The starting design was a 63-residue minibinder, made of one long strand and three helices, modelled against the Mutator mutT protein from Serratia. All structures and binding effects here are computed estimates that only experiments could confirm.

Target sequence: MLFKFTHSSGALAGQSYWATPGGGVEQGESYKQAAVRELQEETGIVCNEVGQCVAQRNFEMMLTNGEMVEAQEKFYVVRVRHREINTDRWSGEEKRVISEHHWWSIEELRTTDEIVYPQNIAEILESI

Starting binder sequence: VPPEPEILGSLFRFRSVGGRLSPESARRLSRMKFSELMEEQAEALRRGRGRPSPALRAILARQ

The two are predicted to dock like this:
């Protein structure tokens, strides 16, 4: 399942793209704790655990203030019984920016001309 | 008939940050939504600072 983000202002105004749901790992939180929290916040799915990490990336980025950030992203698979999500816990920002959600098949991911992140999502899903 | 599990699982993406960050910057980043982080990076690049993350590179490659 991917969310479509649509920017109406800022440096990315006019851009739209699909990305995996998720978020930042907060201070004092493990990746698994963040996964359980964000799963509920973004989809309403209540789960005491998530699956194994199936992919990861490490990269550097720089903030507007010039600070250099070392970042790690980890991807976890969650299997669900129902396609319906609950958006009652979305923040006002999420409601403004997230314009769609869709349960993509691997075939759809291989054939779409839309921007999808991670770009190798079809490969990741096939390796499971 | 019980509902069958979705064969198409959902990937969830989680980010942790480190390096030489002020405590304020680390806390701010940990609370940022994905869209806000993409805007921060895009603005930094506009100011000539740093490189795009993999996600931002994907977004910019299609414009």
């Amino acid at each position: 399942m991917l969310f479509k983000f649509t920017h109406s202002s800022g440096a990315l105004a006019g851009q739209s793209y699909w990305a995996t749901p998720g978020g930042g790992v907060e201070q004092g939180e493990s990746y698994k704790q963040a996964a359980v929290r964000e799963l509920q916040e973004e989809t309403g799915i209540v789960c005491n655990e998530v699956g194994q990490c199936v992919a990861q990336r490490n990269f550097e980025m720089m903030l507007t203030n010039g600070e250099m950030v070392e970042a790690q992203e980890k991807f976890y698979v969650v299997r669900v019984r129902h396609r319906e999500i609950n958006t009652d816990r979305w923040s006002g920002e999420e409601k403004r920016v997230i314009s769609e959600h869709h349960w993509w098949s691997i075939e759809e991911l291989r054939t779409t001309d839309e921007i999808v992140y991670p770009q190798n999502i079809a490969e990741i899903l096939e390796s499971i | 008939v019980p509902p069958e599990p979705e064969i198409l699982g959902s990937l969830f993406r989680f980010r942790s940050v480190g390096g030489r960050l002020s405590p304020e910057s680390a806390r701010r980043l940990s609370r940022m939504k994905f869209s806000e982080l993409m805007e921060e990076q895009a603005e930094a690049l506009r100011r000539g600072r740093g490189r795009p993350s993999p996600a931002l590179r994907a977004i910019l490659a299609r414009q």

The binder's strand paired with the target's backbone from Val78 to Glu70. Along it, the binder's Leu11 sat in a hydrophobic pocket formed by the target's Thr20, Val77, Ile121, Ile124 and Leu125. The binder's helices covered the target's Phe5, Leu12, Tyr17 and the stretch from Met61 to Thr64. This design was the first reference, the best so far against which each step was judged.

The first mutation, glutamate 40 to leucine, left predicted affinity about the same. In the binder's second helix, the glutamate had hydrogen-bonded to the target's Thr64. Leucine lost those bonds but lay against the target's Met61, perhaps a fair trade, although the pose also shifted.

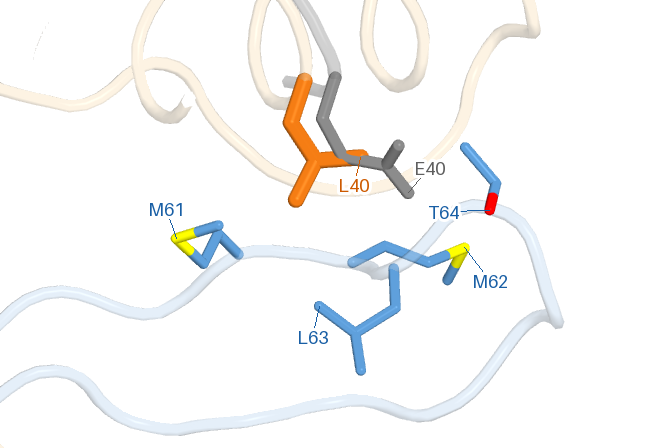
Glutamate 40 to leucine near the target's Met61, Leu63 and Thr64, with the old side chain in gray, the new one in orange and target residues in blue. In every panel, a dashed line is a polar contact in that particular model; a bond that most other predictions lack is treated as absent in the text.

Leucine 60 to phenylalanine, in the third helix, was predicted to be tolerated. The leucine had only grazed the target's Leu12, and the larger ring found no lasting partner.

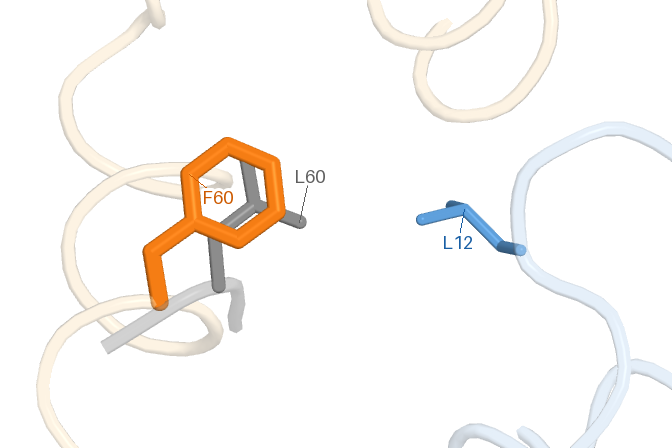
Leucine 60 to phenylalanine, with the target's Leu12.

Serine 10 to aspartate, leucine 29 to asparagine and glutamate 40 to aspartate together came out level in the prediction. On the strand, Asp10 kept the serine's contacts with the target's Met1, Val78 and Trp103. In the first helix, polar Asn29 largely withdrew from the target's Leu63 and Val69, while the shorter Asp40 stopped hydrogen-bonding to the target's Thr64. Neither loss carried an evident cost.

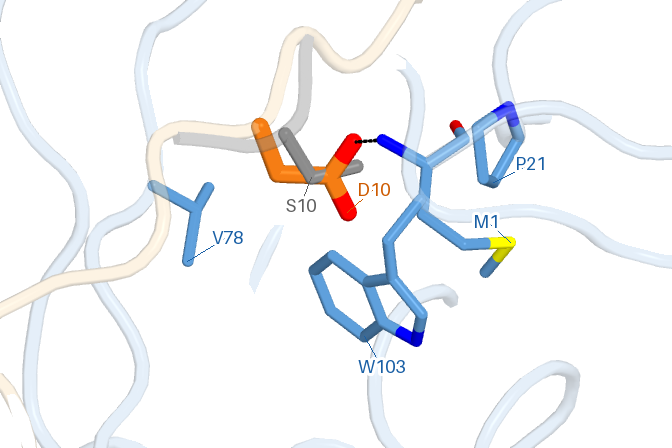
Serine 10 to aspartate among the target's Met1, Pro21, Val78 and Trp103.

With leucine 11 to glutamate, predicted affinity was higher, and this design became the reference. The strand slid along the target by three residues. Glu11 now paired with the backbone of the target's Lys74, hydrogen-bonded to the backbone of Gly23 and lay beside Tyr31, Ala34, Ala35 and the like-charged Glu38. The binder's Leu8 took over the hydrophobic pocket, and its Pro5 paired with the target's Val80.

Burying a charge in that pocket would be costly, so glutamate probably favored the new alignment. Sliding may not be the whole explanation, since the first step showed signs of a similar shift without a gain.

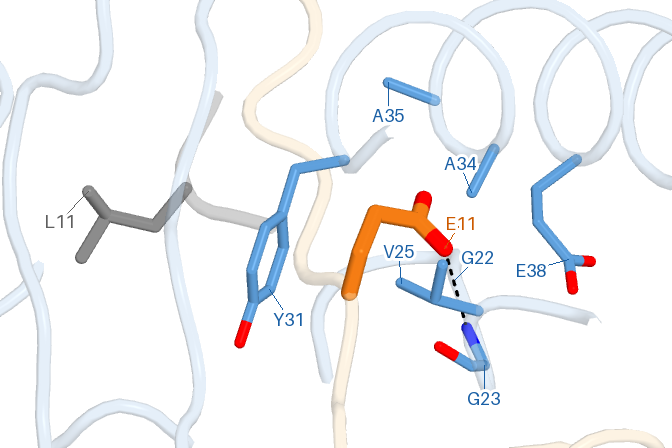
Leucine 11 to glutamate, with the old binder laid onto the new pose, near the target's Gly23, Tyr31, Ala34, Ala35 and Glu38.

Serine 35 to proline was computed to be neutral. Proline kept the contact with the target's Phe5 and also reached Val97. This position lies near the start of the second helix, where proline's rigid ring is usually easiest to accommodate.

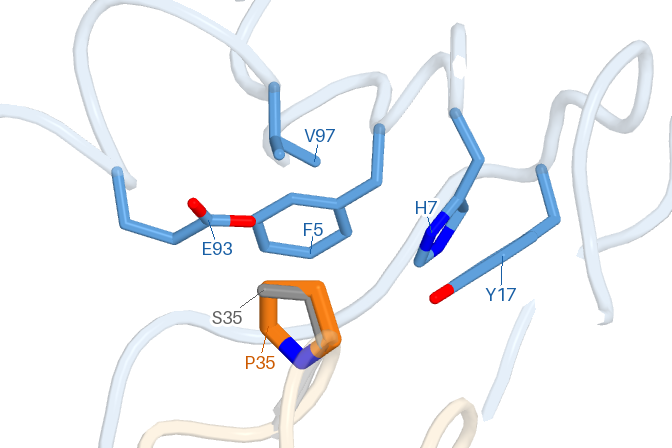
Serine 35 to proline beside the target's Phe5 and Val97.

The next step combined glutamate 6 to alanine, arginine 20 to lysine and glutamate 39 to isoleucine, with no real change in predicted affinity. On the strand, Ala6 lost a salt bridge to the target's Arg79 but kept its backbone bond to Met1. Loop position 20 stayed at the fringe of the interface. In the second helix, Ile39 gave up hydrogen bonds to the backbone of the target's Ala11 and Leu12 and leaned on His7 instead.

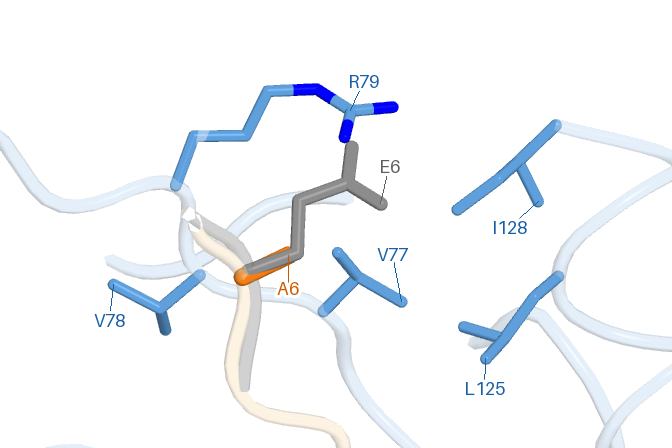
Glutamate 6 to alanine near the target's Val77, Arg79 and Leu125.

Leucine 8 to alanine, glycine 9 to leucine and arginine 49 to leucine were jointly predicted to be tolerated. Ala8 left the hydrophobic pocket mostly unfilled, while Leu9 reached the target's Pro21, Ala35 and Leu39, so packing gained at one strand position may have offset packing lost at the other. In a loop, Leu49 stayed against the target's Met62 and Thr64 without arginine's hydrogen bond.

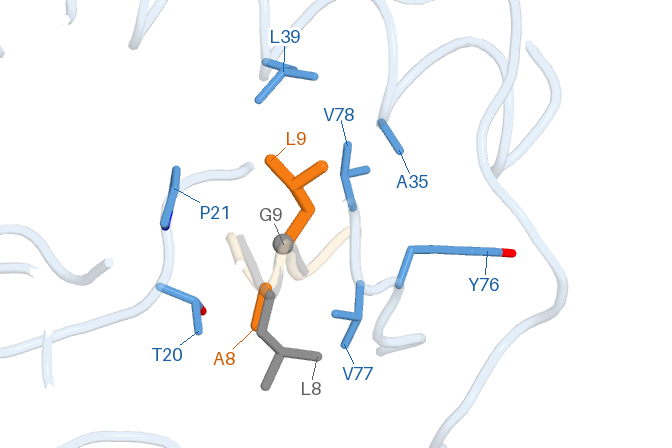
Leucine 8 to alanine and glycine 9 to leucine among the target's Thr20, Pro21, Ala35, Leu39 and Val77.

Arginine 15 to glutamine finished even with the reference in the prediction. This strand position held the target's Glu70 through a backbone hydrogen bond, which glutamine made equally well.

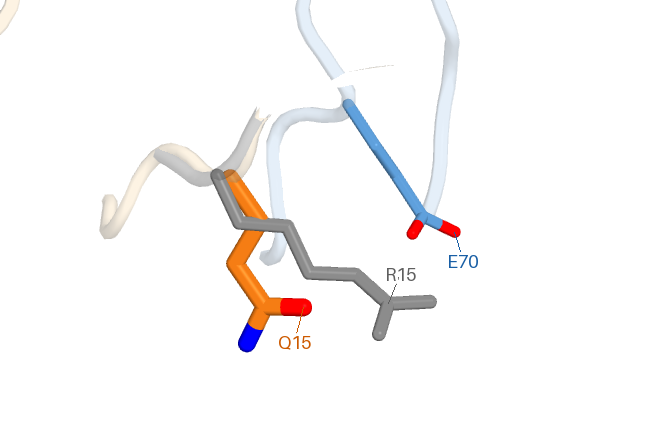
Arginine 15 to glutamine opposite the target's Glu70.

A design carrying isoleucine 7 to leucine, glutamate 11 to leucine and methionine 38 to leucine was predicted to bind more weakly and was set aside. Leu11 returned to the hydrophobic pocket, pulling the strand back toward its starting alignment. Position 7 lost its backbone bond to the target's Val78 and its nest among Met1, Pro21, Leu39 and Trp103, touching Arg81 instead. In the second helix, Leu38 settled against the target's Tyr17. Restoring Leu11 was the likeliest cause, though the other mutations may have contributed.

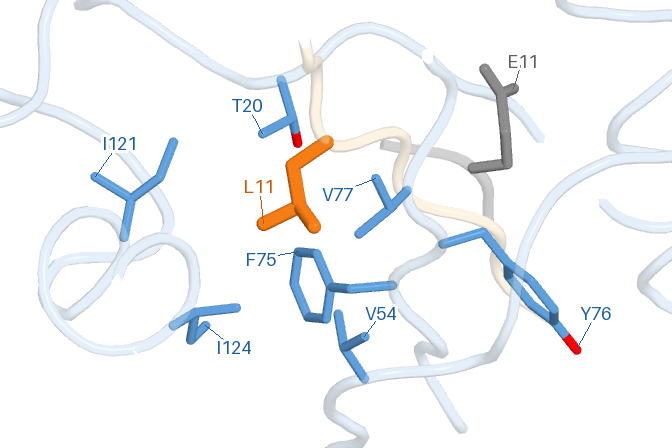
Glutamate 11 to leucine, with the old binder laid onto the new pose, near the target's Thr20, Phe75, Val77, Ile121 and Ile124.

Leucine 60 to isoleucine made no appreciable difference to predicted affinity. Like leucine, it merely brushed the target's Leu12, again suggesting a peripheral position.

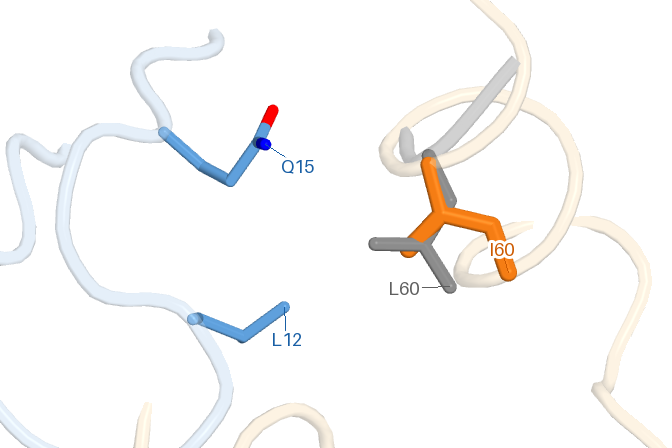
Leucine 60 to isoleucine near the target's Leu12 and Gln15.

Glutamate 6 to aspartate was also computed to be neutral. The shorter acid formed its salt bridge with the target's Arg83 instead of Arg79 and took over contact with Val80 from the binder's Pro5. This end of the strand seemed able to rearrange at little cost.

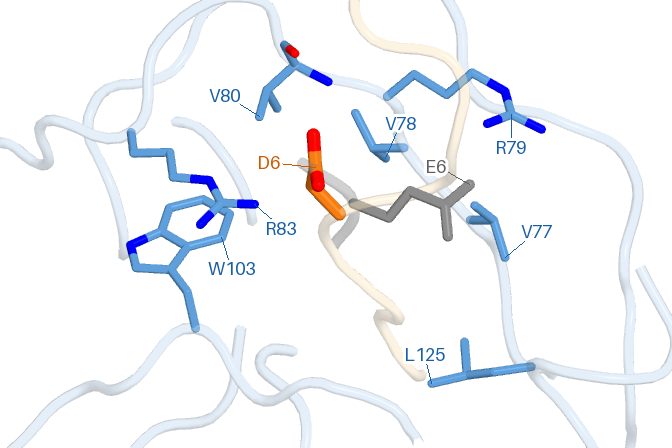
Glutamate 6 to aspartate near the target's Arg79, Val80, Arg83 and Trp103.

Predicted affinity held steady with phenylalanine 12 to leucine, arginine 15 to proline and proline 54 to serine. On the strand, Leu12 reproduced the ring's contacts with the target's Gly23, Phe59 and Glu73. Pro15, which has no amide hydrogen to donate, lost the backbone bond to the target's Glu70 and rested against Gln72. In the third helix, position 54 stayed only loosely in touch with the target's Phe59.

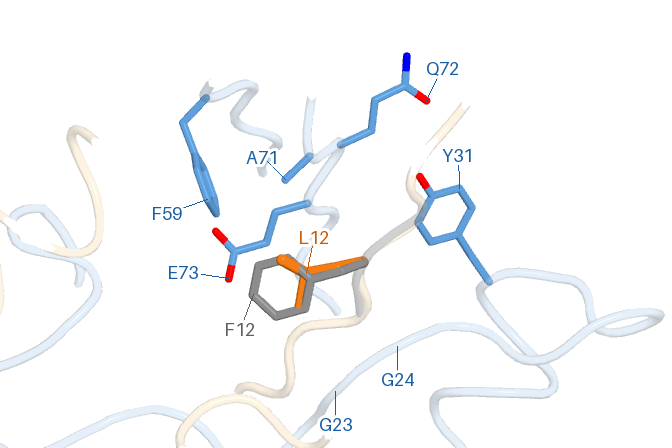
Phenylalanine 12 to leucine among the target's Gly23, Phe59 and Glu73.

Serine 53 to glutamine came out neither ahead nor behind in the prediction. Both residues lay against the target's Phe59 from a binder loop, and the longer side chain found no hydrogen-bonding partner on the target.

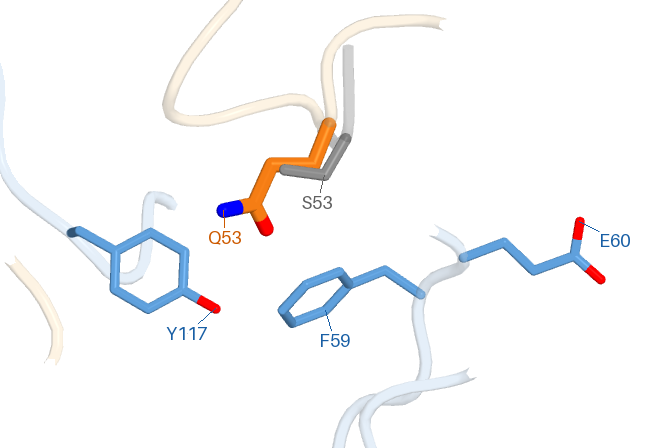
Serine 53 to glutamine beside the target's Phe59.

Phenylalanine 12 to arginine was predicted to bind more tightly and became the reference. Arginine kept the backbone bonds to the target's Gly23 and Val25, let go of Phe59 and formed a salt bridge with Glu73. Phenylalanine and leucine had both touched that acid without offering it a countercharge, so charge pairing plausibly explained the gain.

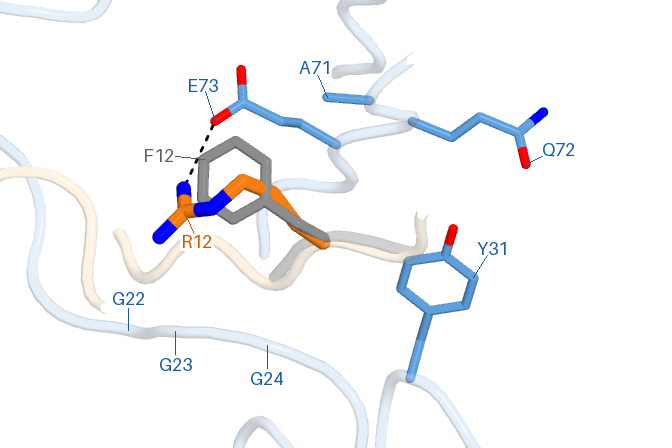
Phenylalanine 12 to arginine near the target's Gly23 and Glu73.

Proline 5 to alanine was predicted to be tolerated. Alanine packed less against the target's Val80 but kept the backbone bond to it and still touched Arg83 and Trp103, so the ring appeared dispensable.

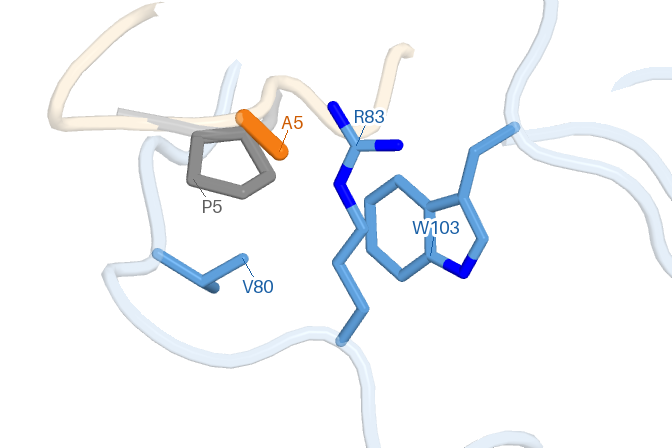
Proline 5 to alanine beside the target's Val80, Arg83 and Trp103.

Glutamate 4 to isoleucine, just before the strand, left predicted affinity essentially unchanged. Isoleucine lay against the target's Arg79, which glutamate had only skimmed, but nonpolar contact with a charged side chain probably offered little.

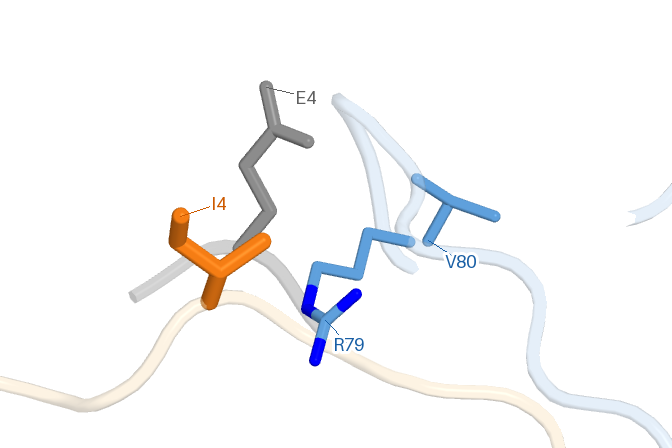
Glutamate 4 to isoleucine near the target's Arg79 and Val80.

Isoleucine 7 to tryptophan came out level in the prediction. The large ring kept contact with the target's Pro21 and Leu39 and reached Ala35 and Glu38, but left Met1, Val80 and Trp103. The extra bulk seemed to relocate the packing without improving it.

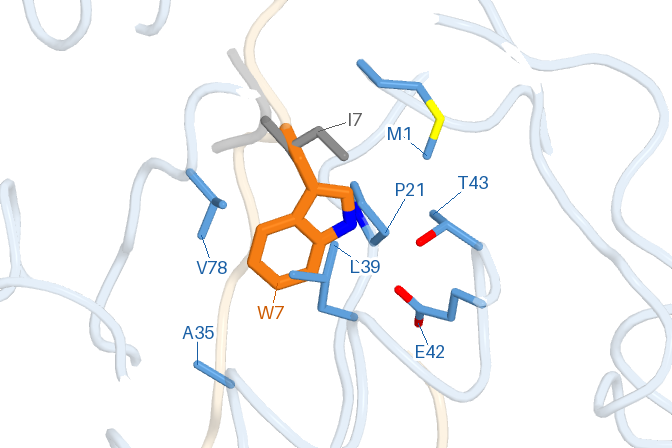
Isoleucine 7 to tryptophan among the target's Met1, Pro21, Ala35, Leu39 and Val78.

Proline 5 to alanine, glutamate 6 to arginine and leucine 45 to valine together were computed to be favorable, giving a new reference. Ala5 kept its backbone bond to the target's Val80, and position 45, in the second helix, had no lasting target contact before or after. Arg6 stretched to the target's Leu125, touching it and hydrogen-bonding to its backbone despite the like-charged Arg79 nearby. Alanine at 5 had been neutral alone, and neither alanine nor aspartate at 6 had helped, so arginine's reach was a plausible cause. No variant tested it in isolation.

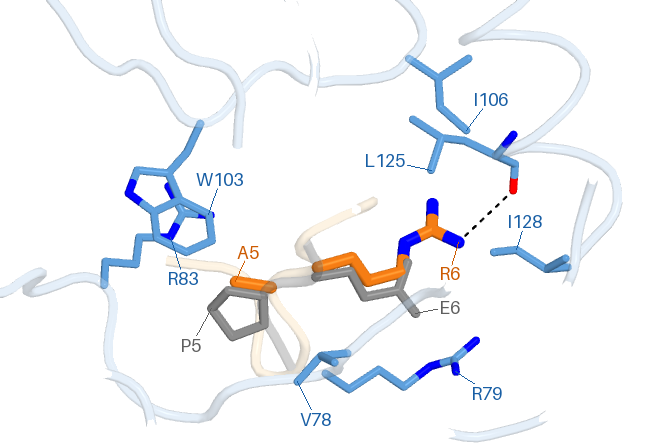
Glutamate 6 to arginine and proline 5 to alanine near the target's Arg79, Trp103 and Leu125.

That design was the best overall, carrying Ala5, Arg6, Glu11, Arg12 and Val45. It came out far ahead of the start in the prediction, with a confidently modelled interface.

Final binder sequence: VPPEARILGSERRFRSVGGRLSPESARRLSRMKFSELMEEQAEAVRRGRGRPSPALRAILARQ

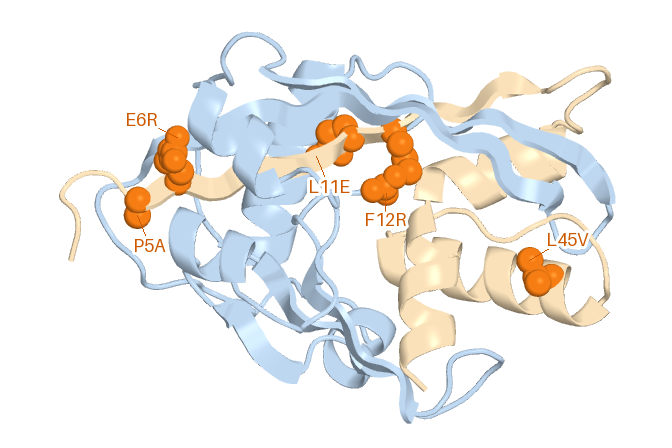
The final complex, with the target in pale blue, the binder in pale orange and side chains that differ from the start as orange spheres.

For this target, the predictions favor a binder strand that pairs with the backbone from the target's Val80 to Glu70. They favor hydrophobic side chains at binder positions 7 and 8, facing the target's Pro21 and Leu39 on one side and the Ile121 pocket on the other, although a small residue at 8 was tolerated alongside leucine at 9. They favor glutamate at 11, apparently to set the strand's alignment, arginine at 12 to pair with the target's Glu73 and, less certainly, arginine at 6 to reach the target's Leu125.

In the helices, the binder's Phe34, Leu37 and Ile59 supplied nonpolar cover for the target's Tyr17 and Met61, though they were never varied, and the mutations tried at 35, 40, 53 and 60 gained nothing. The predictions argue against leucine at 11, which drew the strand into the less favorable alignment, and give no reason to add bulk at 7 or 60.